Researcher: The target is a putative Fis-like DNA-binding protein from Xanthomonadaceae: MRRYLRDLDGCDADDVYEIVLREMEIPLFVEVLNHCEGNQSRAAAMLGIHRATLRKKLKEYGISA

The starting design is an antibody Fv: VH: EVQLVQSGAEVKKPGASVKVSCKASGYTFIKYAIHWVRQAPGQGLEWIGYISILLGRITYRRKFQGRVTMTADTSTSTVYMELSSLRSEDTAVYYCARAGPGGAGYGPLDYWGQGTLVTVSS VL: DVQVTQSPSSLSASVGDRVTITCRSSQSINRKVKLLWLSWYLHKPGKAPQLLIYEASKRASGVPDRFSGSGSGTDFTLTISSLQPEDFATYYCQQYDSDTWTFGQGTKVEIK

In silico complex, binder last:
Amino acid sequence: MRRYLRDLDGCDADDVYEIVLREMEIPLFVEVLNHCEGNQSRAAAMLGIHRATLRKKLKEYGISA
Amino acid sequence: EVQLVQSGAEVKKPGASVKVSCKASGYTFIKYAIHWVRQAPGQGLEWIGYISILLGRITYRRKFQGRVTMTADTSTSTVYMELSSLRSEDTAVYYCARAGPGGAGYGPLDYWGQGTLVTVSS
Amino acid sequence: DVQVTQSPSSLSASVGDRVTITCRSSQSINRKVKLLWLSWYLHKPGKAPQLLIYEASKRASGVPDRFSGSGSGTDFTLTISSLQPEDFATYYCQQYDSDTWTFGQGTKVEIK
Repeated sequence: MRRYLRDLDGCDADDVYEIVLREMEIPLFVEVLNHCEGNQSRAAAMLGIHRATLRKKLKEYGISA
Repeated sequence: EVQLVQSGAEVKKPGASVKVSCKASGYTFIKYAIHWVRQAPGQGLEWIGYISILLGRITYRRKFQGRVTMTADTSTSTVYMELSSLRSEDTAVYYCARAGPGGAGYGPLDYWGQGTLVTVSS
Repeated sequence: DVQVTQSPSSLSASVGDRVTITCRSSQSINRKVKLLWLSWYLHKPGKAPQLLIYEASKRASGVPDRFSGSGSGTDFTLTISSLQPEDFATYYCQQYDSDTWTFGQGTKVEIK
């Protein structure tokens, strides 16, 4: 991460938090949902987030379960 | 204006390697992944792989694993794809394309380079 | 490996016609997670491909509203409501499945 932030110096960087979050969350949510066989309540518990939060993010990312 | 400008056409012999460049401009280079896609004569589009520059993550289609290498140079905003052990069936137009904002690294291919013809013949 | 099959492989049509192209994955149905990550591209010889539809149904910037996409799971459809002269091209769907992106074989739309 530190090297990537140095690479952003001298560029118009914005939304780094959201970019990194999406890059990590999308594969994470797909893997956890597959593990939980599409059960969003189990997936949310495994992820340590509220199920409404997971549902909102899944809709944003184009993931259906 | 987002642009992806690729290196010029190449003619190679079987067994050689080719390295195609893709220079990006008009956006923050490291925030978007670059995919490589090819089209052999008379054939459809074939996905080769992608590189996520921000996270340094690279994925190759299995059929190319071991023959393809993707790299990025942030100082020149350029991505490279090298294909080794060339065969006649590798003759194709090779495209680079940027993954769009709908999913960083996993988004649709919203901007494409002009294509690079690689011809492999004896 | 998952196959992605477009139908038809080619068609002839006139300006003003309604055109429908389908995209189907051969994937086994035992997964509960469905990605709407299906995109449609237009490709003319000598030009780079152009994104038309992403996430199954969202039009890319600058794409006319005569293009629409629908579907989910393994079955997706591109519809051109009234074909224009510039729409004669080859159309490709692209689907994400398991760690790979796969293009359909293409549908060539030709002038009748």

Modeller: Every verdict on binding is a prediction drawn from a modelled interface, so structures and outcomes alike are computed, not measured.

Researcher: Numbering sequentially along each chain, with H: for heavy and L: for light, what do H:Ser52Ala in CDR-H2 and L:Arg31Lys in CDR-L1 do?

Modeller: They leave predicted affinity about the same. One removes a hydroxyl and the other conserves a positive charge. Neither the start nor the mutant docks convincingly, and the start remains the working design.

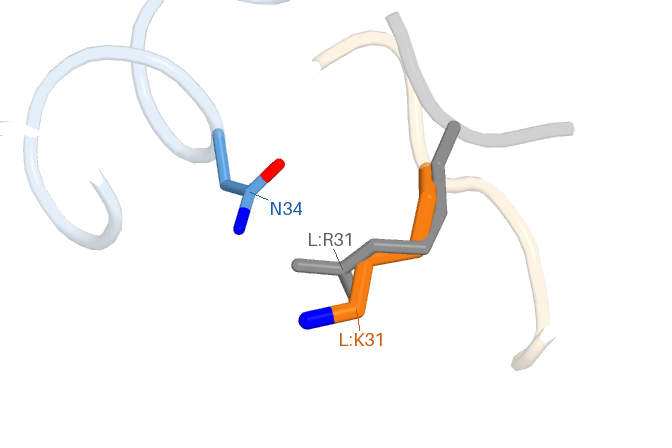
L:Arg31Lys is shown with target Asn34, with the old side chain gray, the new one orange and target residues blue. Dashes in these pictures mark polar contacts in a single prediction; only those that persist from model to model count as bonds in the text.

Researcher: What about H:Lys31Tyr in CDR-H1, with H:Leu55Val and L:Arg31Ser?

Modeller: Predicted binding is essentially unchanged. Removing two positive charges and shortening a CDR-H2 side chain still gives no reliable placement on the target, so none is kept.

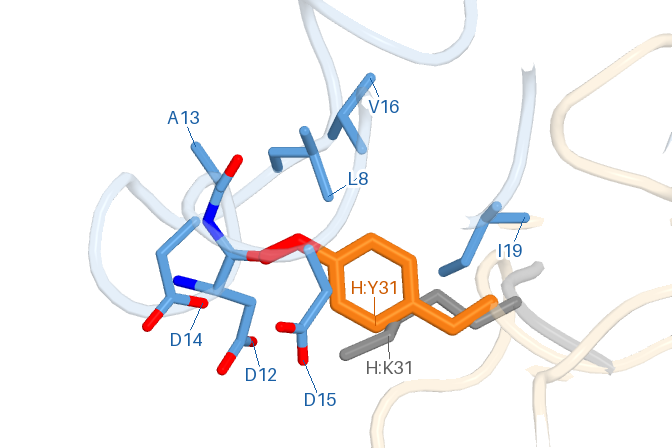
H:Lys31Tyr is shown with target Leu8, Asp12, Asp14, Asp15 and Ile19.

Researcher: And L:Arg31Leu, L:Lys34Asn and L:Leu35Glu, all in CDR-L1?

Modeller: This mutant is a poorer predicted binder and is dropped. The loop loses positive charge and gains an acid, but there are no dependable contacts to explain the decline.

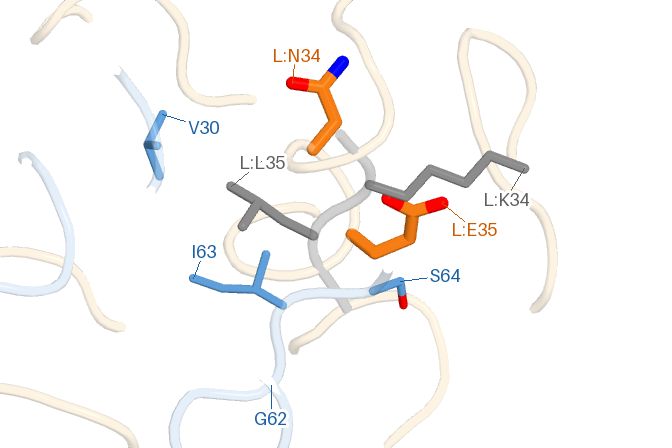
L:Leu35Glu and L:Lys34Asn appear with target Val30, Gly62, Ile63 and Ser64.

Researcher: How do H:Arg57Gly and L:Leu36Ile fare?

Modeller: Expected affinity hardly moves. CDR-H2 loses a long, charged side chain and CDR-L1 swaps one hydrophobic shape for another. The binding mode stays unresolved, and the working design stands.

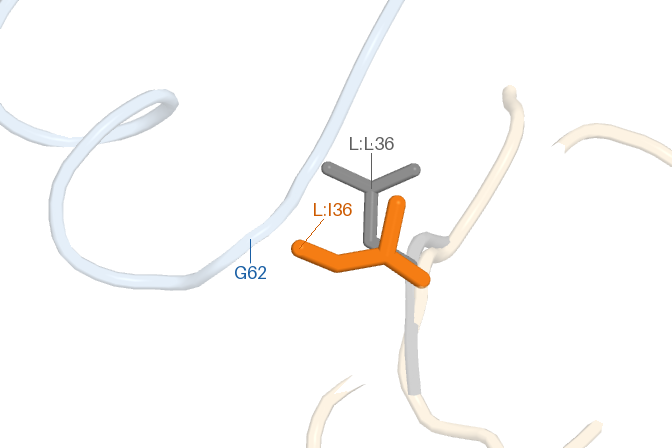
L:Leu36Ile is shown with target Gly62.

Researcher: What happens with H:Tyr106Met in CDR-H3 and L:Leu35Phe in CDR-L1?

Modeller: The pair is expected to enhance affinity and becomes the working design. The antibody now settles into a credible pose. L:Phe35 rests against target Val30, on a helix, and Ile63, in the C-terminal tail, a nonpolar surface that suits an aromatic ring. H:Met106 only grazes target Glu23 and Ile26. The ring has the more substantial contacts, but this mutant cannot separate the two contributions.

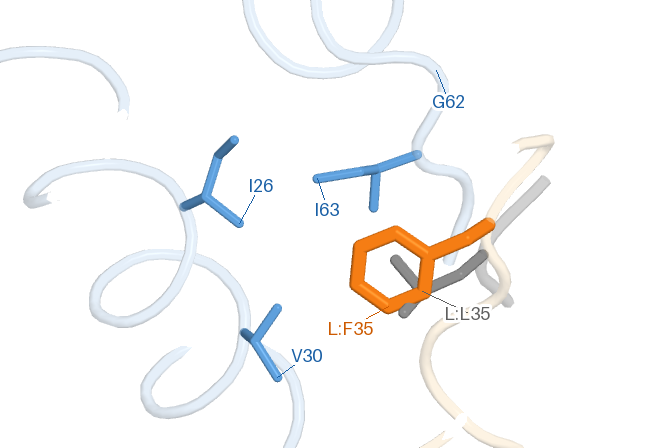
L:Leu35Phe appears with target Ile26, Val30, Gly62 and Ile63.

Researcher: From there, what do H:Arg57His and L:Val33Tyr do?

Modeller: They are expected to reduce affinity, so neither is kept. In the working design, H:Arg57 forms a salt bridge with target Glu23, and L:Val33 lies against target Leu33. Histidine is shorter and mostly neutral, while tyrosine may be too bulky for the valine's place. Either could matter, but the mutant's pose is too uncertain to tell.

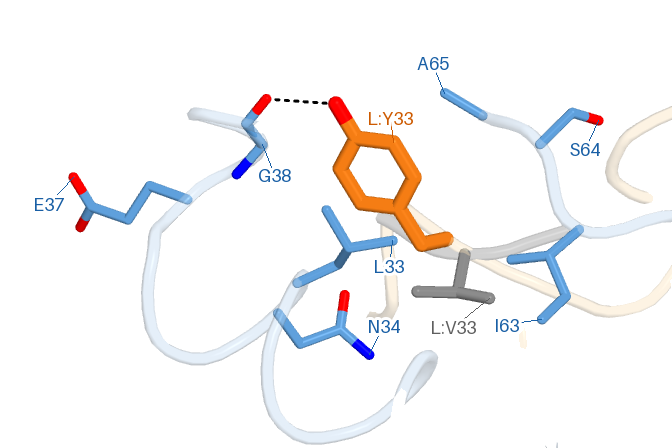
L:Val33Tyr is shown with target Leu33, Asn34, Glu37 and Ile63.

Researcher: What about H:Ser52His with H:Arg57Asn, both in CDR-H2?

Modeller: Predicted affinity holds level, and the working design stays. H:Ser52 hydrogen bonds to target Glu23, whereas histidine just brushes target Ile19. H:Asn57 replaces the salt bridge to Glu23 with a hydrogen bond. Meanwhile H:Lys31 gains a salt bridge to target Asp14 and H:Leu55 meets target Ile19, which may offset those losses.

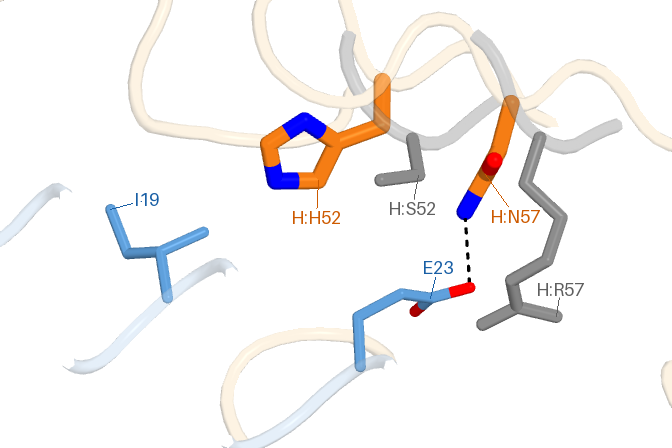
H:Arg57Asn and H:Ser52His appear with target Ile19 and Glu23.

Researcher: And H:Ser52Ala, H:Leu54Tyr and L:Phe35Lys together?

Modeller: That is a far poorer predicted binder, with no trustworthy pose, and it is discarded. Alanine cannot make the serine's hydrogen bond to target Glu23. Tyrosine adds bulk where H:Leu54 fits against target Ile19, and lysine puts a charge where the ring covers target Val30 and Ile63. All three plausibly contribute.

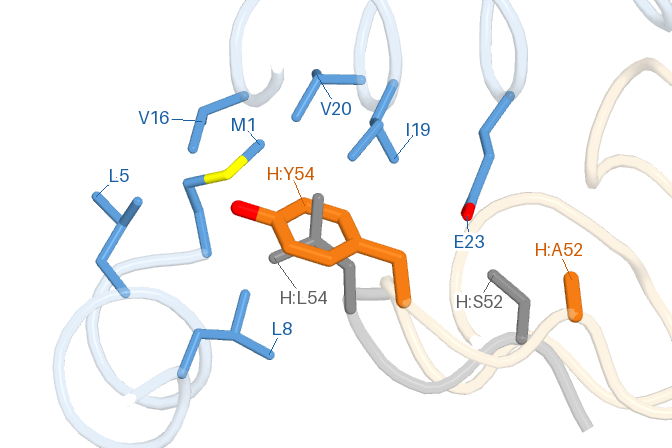
H:Leu54Tyr and H:Ser52Ala are shown with target Leu8, Val16, Ile19, Val20 and Glu23.

Researcher: What if H:Ser52Gly comes with L:Phe35Leu?

Modeller: Predicted affinity falls, so serine and phenylalanine stay. Glycine has no hydroxyl for target Glu23 and makes the loop more flexible. Leucine, the starting residue, offers target Val30 and Ile63 less surface than the ring. The docking becomes uncertain again, and the loss cannot be assigned to one mutation.

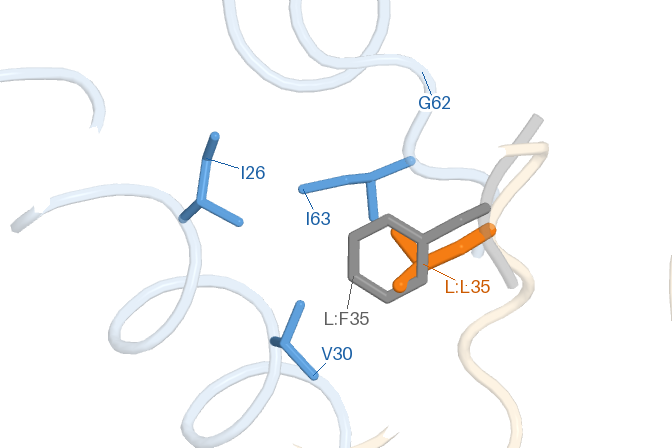
L:Phe35Leu appears with target Ile26, Val30, Gly62 and Ile63.

Researcher: How about H:Lys31Phe in CDR-H1 and H:Ala104Asp in CDR-H3?

Modeller: These are expected to reduce affinity and are left behind. H:Lys31 pairs with target Asp15 and leans on Ile19, while H:Ala104 has a backbone hydrogen bond to target Arg22. Phenylalanine cannot keep the salt bridge, and aspartate may be unwelcome near target Glu23. That is inference, since the mutant has no settled placement.

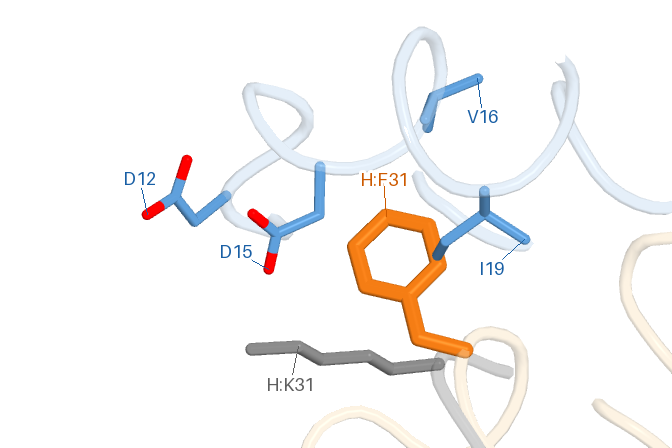
H:Lys31Phe, laid onto the earlier design's pose, is shown with target Asp12, Asp15, Val16 and Ile19.

Researcher: What comes of H:Met106Tyr with L:Lys34Tyr?

Modeller: It is a comparable predicted binder and is not adopted. H:Tyr106 sits more fully against target Ile26 than methionine does, and H:Ile53 reaches target Tyr4, but H:Ala104 loses its hydrogen bond to target Arg22. L:Tyr34 keeps the lysine's backbone-to-backbone hydrogen bond with target Ser64, which needs no particular side chain.

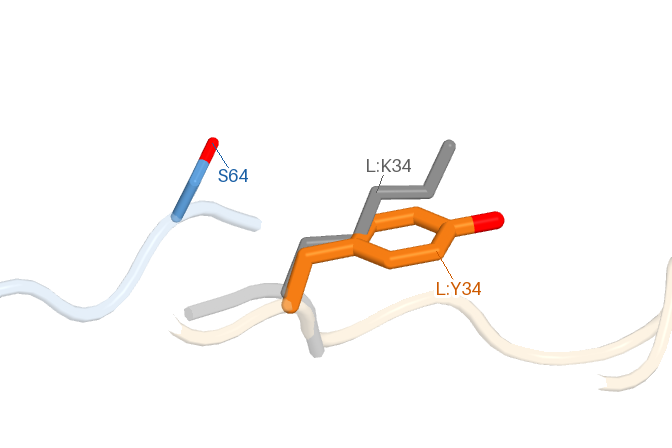
L:Lys34Tyr is shown with target Ser64.

Researcher: And H:Ile30Val in CDR-H1 with H:Gly56Pro in CDR-H2?

Modeller: No real change in affinity is predicted, so the working design stands. Valine keeps the isoleucine's hydrophobic contact with target Leu8 and adds Tyr4. Proline trades a glancing touch on target Tyr4 for one on Met1, so that position seems peripheral.

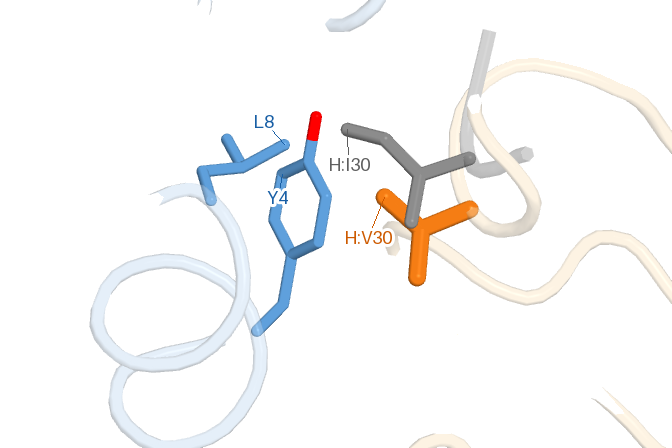
H:Ile30Val appears with target Tyr4 and Leu8.

Researcher: What does H:Met106Tyr do alongside L:Lys32Tyr?

Modeller: This mutant is a better predicted binder, and both mutations carry forward. L:Lys32 contacts only target Glu37, whereas the broad tyrosine ring spans Asn34, Glu37 and Gly38, where the helix gives way to a loop. H:Tyr106 again covers target Ile26, and L:Trp37 gains target Ile63. H:Ala104 exchanges its bond to target Arg22 for packing against Glu23. Since H:Met106Tyr brings no net gain beside L:Lys34Tyr, L:Tyr32 may be the difference, though it is not tested alone.

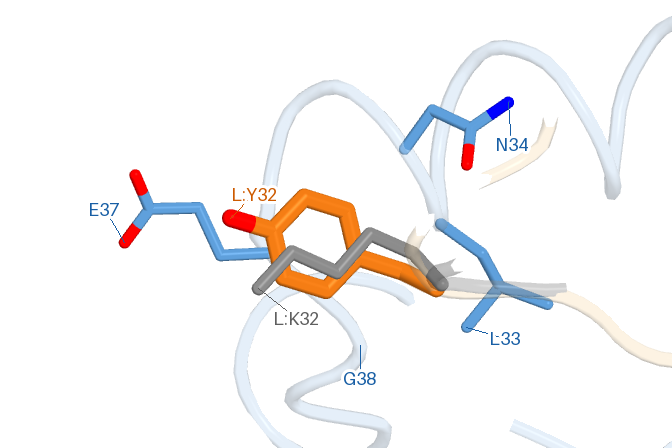
L:Lys32Tyr is shown with target Leu33, Asn34, Glu37 and Gly38.

Researcher: What about H:Pro101Lys in CDR-H3, with L:Ile29Lys and L:Asn30Tyr in CDR-L1?

Modeller: Together they are expected to enhance affinity, giving a new working design. L:Asn30 hydrogen bonds to target Asn34, while tyrosine lies along Val30, Glu31 and Asn34 on that helix and hydrogen bonds to Glu31. Both lysines replace residues with no persistent contact. L:Lys29 skims target Asn34, and H:Lys101 presses against target Arg22 despite their like charges.

Elsewhere, L:Arg31 gains a backbone hydrogen bond to target Asn34, H:Thr74 meets target Tyr4, and H:Tyr106 reaches target Pro27. L:Tyr32 and L:Val33 let go of target Gly38 and Val30, respectively. Broader coverage of the helix may explain the gain, but the credit belongs to the set.

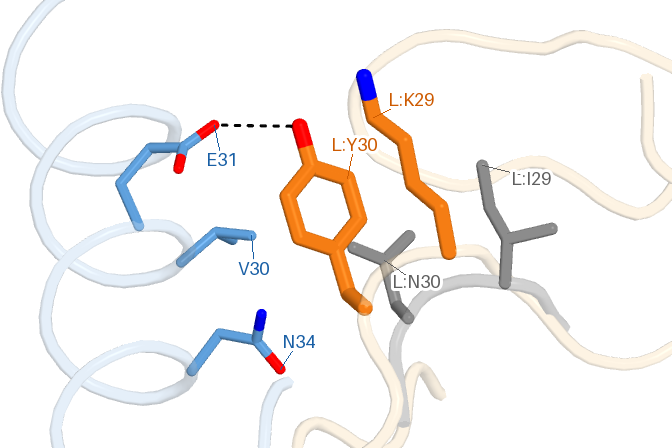
L:Asn30Tyr and L:Ile29Lys appear with target Val30, Glu31 and Asn34.

Researcher: How do H:Tyr106Phe and L:Tyr32Leu compare?

Modeller: They are expected to reduce affinity sharply, so both tyrosines stay. H:Phe106 preserves the packing against target Ile26 and Pro27. L:Leu32 keeps target Glu37 but loses both the packing and the backbone hydrogen bond that the tyrosine makes with Asn34. The neighboring bond from L:Arg31 to target Asn34 also goes, as does the contact of H:Thr74 with target Tyr4. This suggests that the L:Tyr32 ring helps position its loop, although a cost from H:Tyr106Phe cannot be excluded.

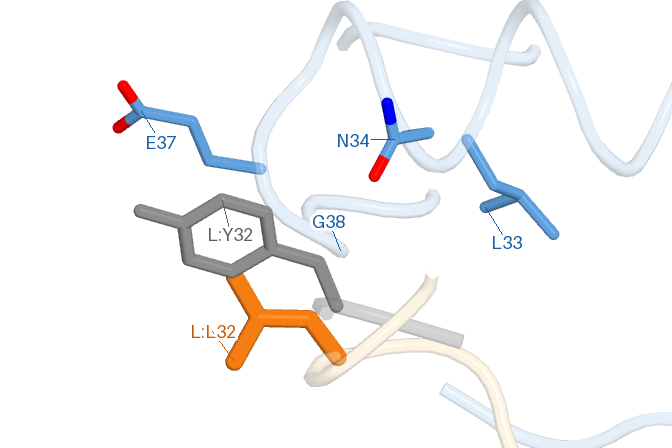
L:Tyr32Leu is shown with target Leu33, Asn34, Glu37 and Gly38.

Researcher: And L:Leu36Glu in CDR-L1 with L:Ser98Leu in CDR-L3?

Modeller: The result is a better predicted binder, which becomes the working design. L:Ser98 scarcely reaches target Val30, whereas leucine nestles against Pro27 and Val30, matching nonpolar surface with nonpolar surface. L:Glu36 retains the packing and the backbone-to-backbone hydrogen bond with target Gly62. H:Tyr106 gives up target Pro27 and gains a backbone hydrogen bond to Arg22, while L:Tyr30 leaves target Glu31. The added hydrophobic contact is a plausible cause, though the two mutations are not separated.

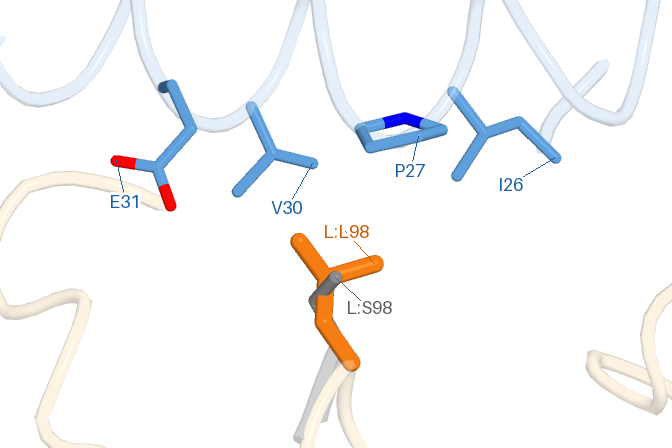
L:Ser98Leu appears with target Ile26, Pro27, Val30 and Glu31.

Researcher: What happens with H:Ile30Thr, L:Tyr30Arg and L:Tyr32Leu?

Modeller: This mutant is a much poorer predicted binder and is set aside. The smaller, polar threonine keeps only a faint touch on target Leu8. L:Arg30 finds no lasting partner where tyrosine covers target Val30 and Asn34. L:Leu32 again holds only target Glu37, and L:Arg31 and L:Val33 lose target Asn34 too. Both mutants containing L:Tyr32Leu thus loosen the grip on Asn34 and fall steeply, though each carries other mutations.

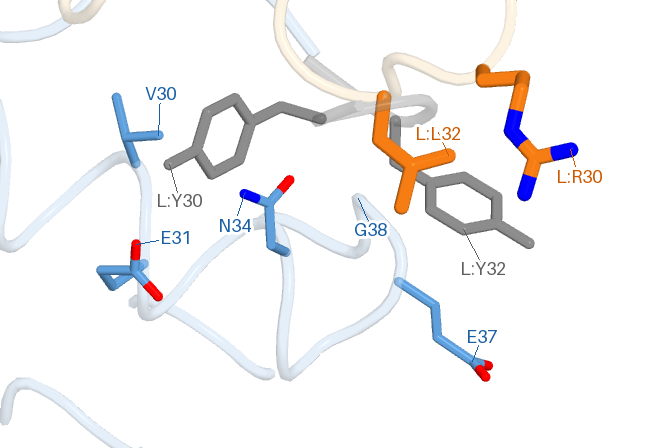
L:Tyr32Leu and L:Tyr30Arg are shown with target Val30, Glu31, Asn34, Glu37 and Gly38.

Researcher: Which design is best overall?

Modeller: It is the working design carrying H:Pro101Lys, L:Ile29Lys, L:Asn30Tyr, L:Lys32Tyr, L:Leu35Phe, L:Leu36Glu and L:Ser98Leu, with the original H:Tyr106 restored. It is a far better predicted binder than the start, with moderate confidence in its modelled interface.

Its sequence is: VH: EVQLVQSGAEVKKPGASVKVSCKASGYTFIKYAIHWVRQAPGQGLEWIGYISILLGRITYRRKFQGRVTMTADTSTSTVYMELSSLRSEDTAVYYCARAGKGGAGYGPLDYWGQGTLVTVSS VL: DVQVTQSPSSLSASVGDRVTITCRSSQSKYRYVKFEWLSWYLHKPGKAPQLLIYEASKRASGVPDRFSGSGSGTDFTLTISSLQPEDFATYYCQQYDLDTWTFGQGTKVEIK

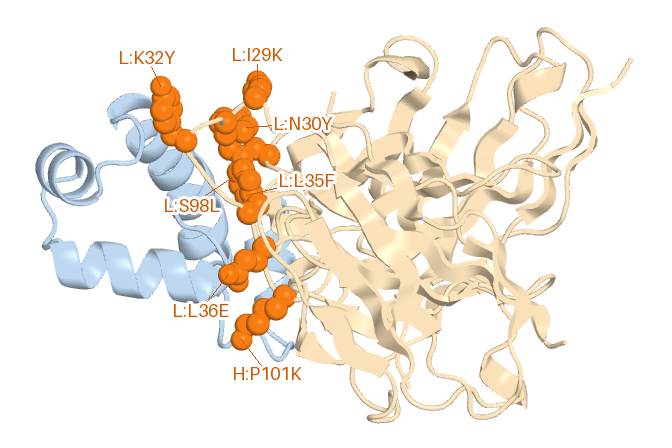
The whole final complex shows the target in pale blue and the binder in pale orange, with side chains that differ from the start as orange spheres.

Researcher: What does this target want from a binder?

Modeller: The predictions favor aromatic and hydrophobic coverage of the target helix from Ile26 to Asn34 and the adjoining tail. L:Tyr30 and L:Tyr32 lie against target Asn34, which also takes backbone hydrogen bonds from L:Arg31 and L:Tyr32. L:Phe35 and L:Leu98 cover target Val30, and compact L:Val33 meets target Leu33. H:Tyr106 and L:Trp37 share target Ile26, with the tryptophan also reaching Ile63. L:Lys34 and L:Glu36 hold the tail through backbone hydrogen bonds, so their side chains appear freer to vary.

On the heavy chain, the models favor aliphatic side chains at H:Ile30 and H:Leu54 for target Leu8 and Ile19, a positive charge at H:Lys31 for target Asp15, and a salt bridge or well-placed hydrogen bond to target Glu23, as H:Arg57 supplies.

They argue against replacing the rings of L:Tyr30, L:Tyr32 or L:Phe35, putting a charge at L:Phe35, enlarging L:Val33 or H:Leu54 to tyrosine, and removing partners of the target's acids without compensation. Because every mutant combines mutations, these preferences for single positions remain inferences.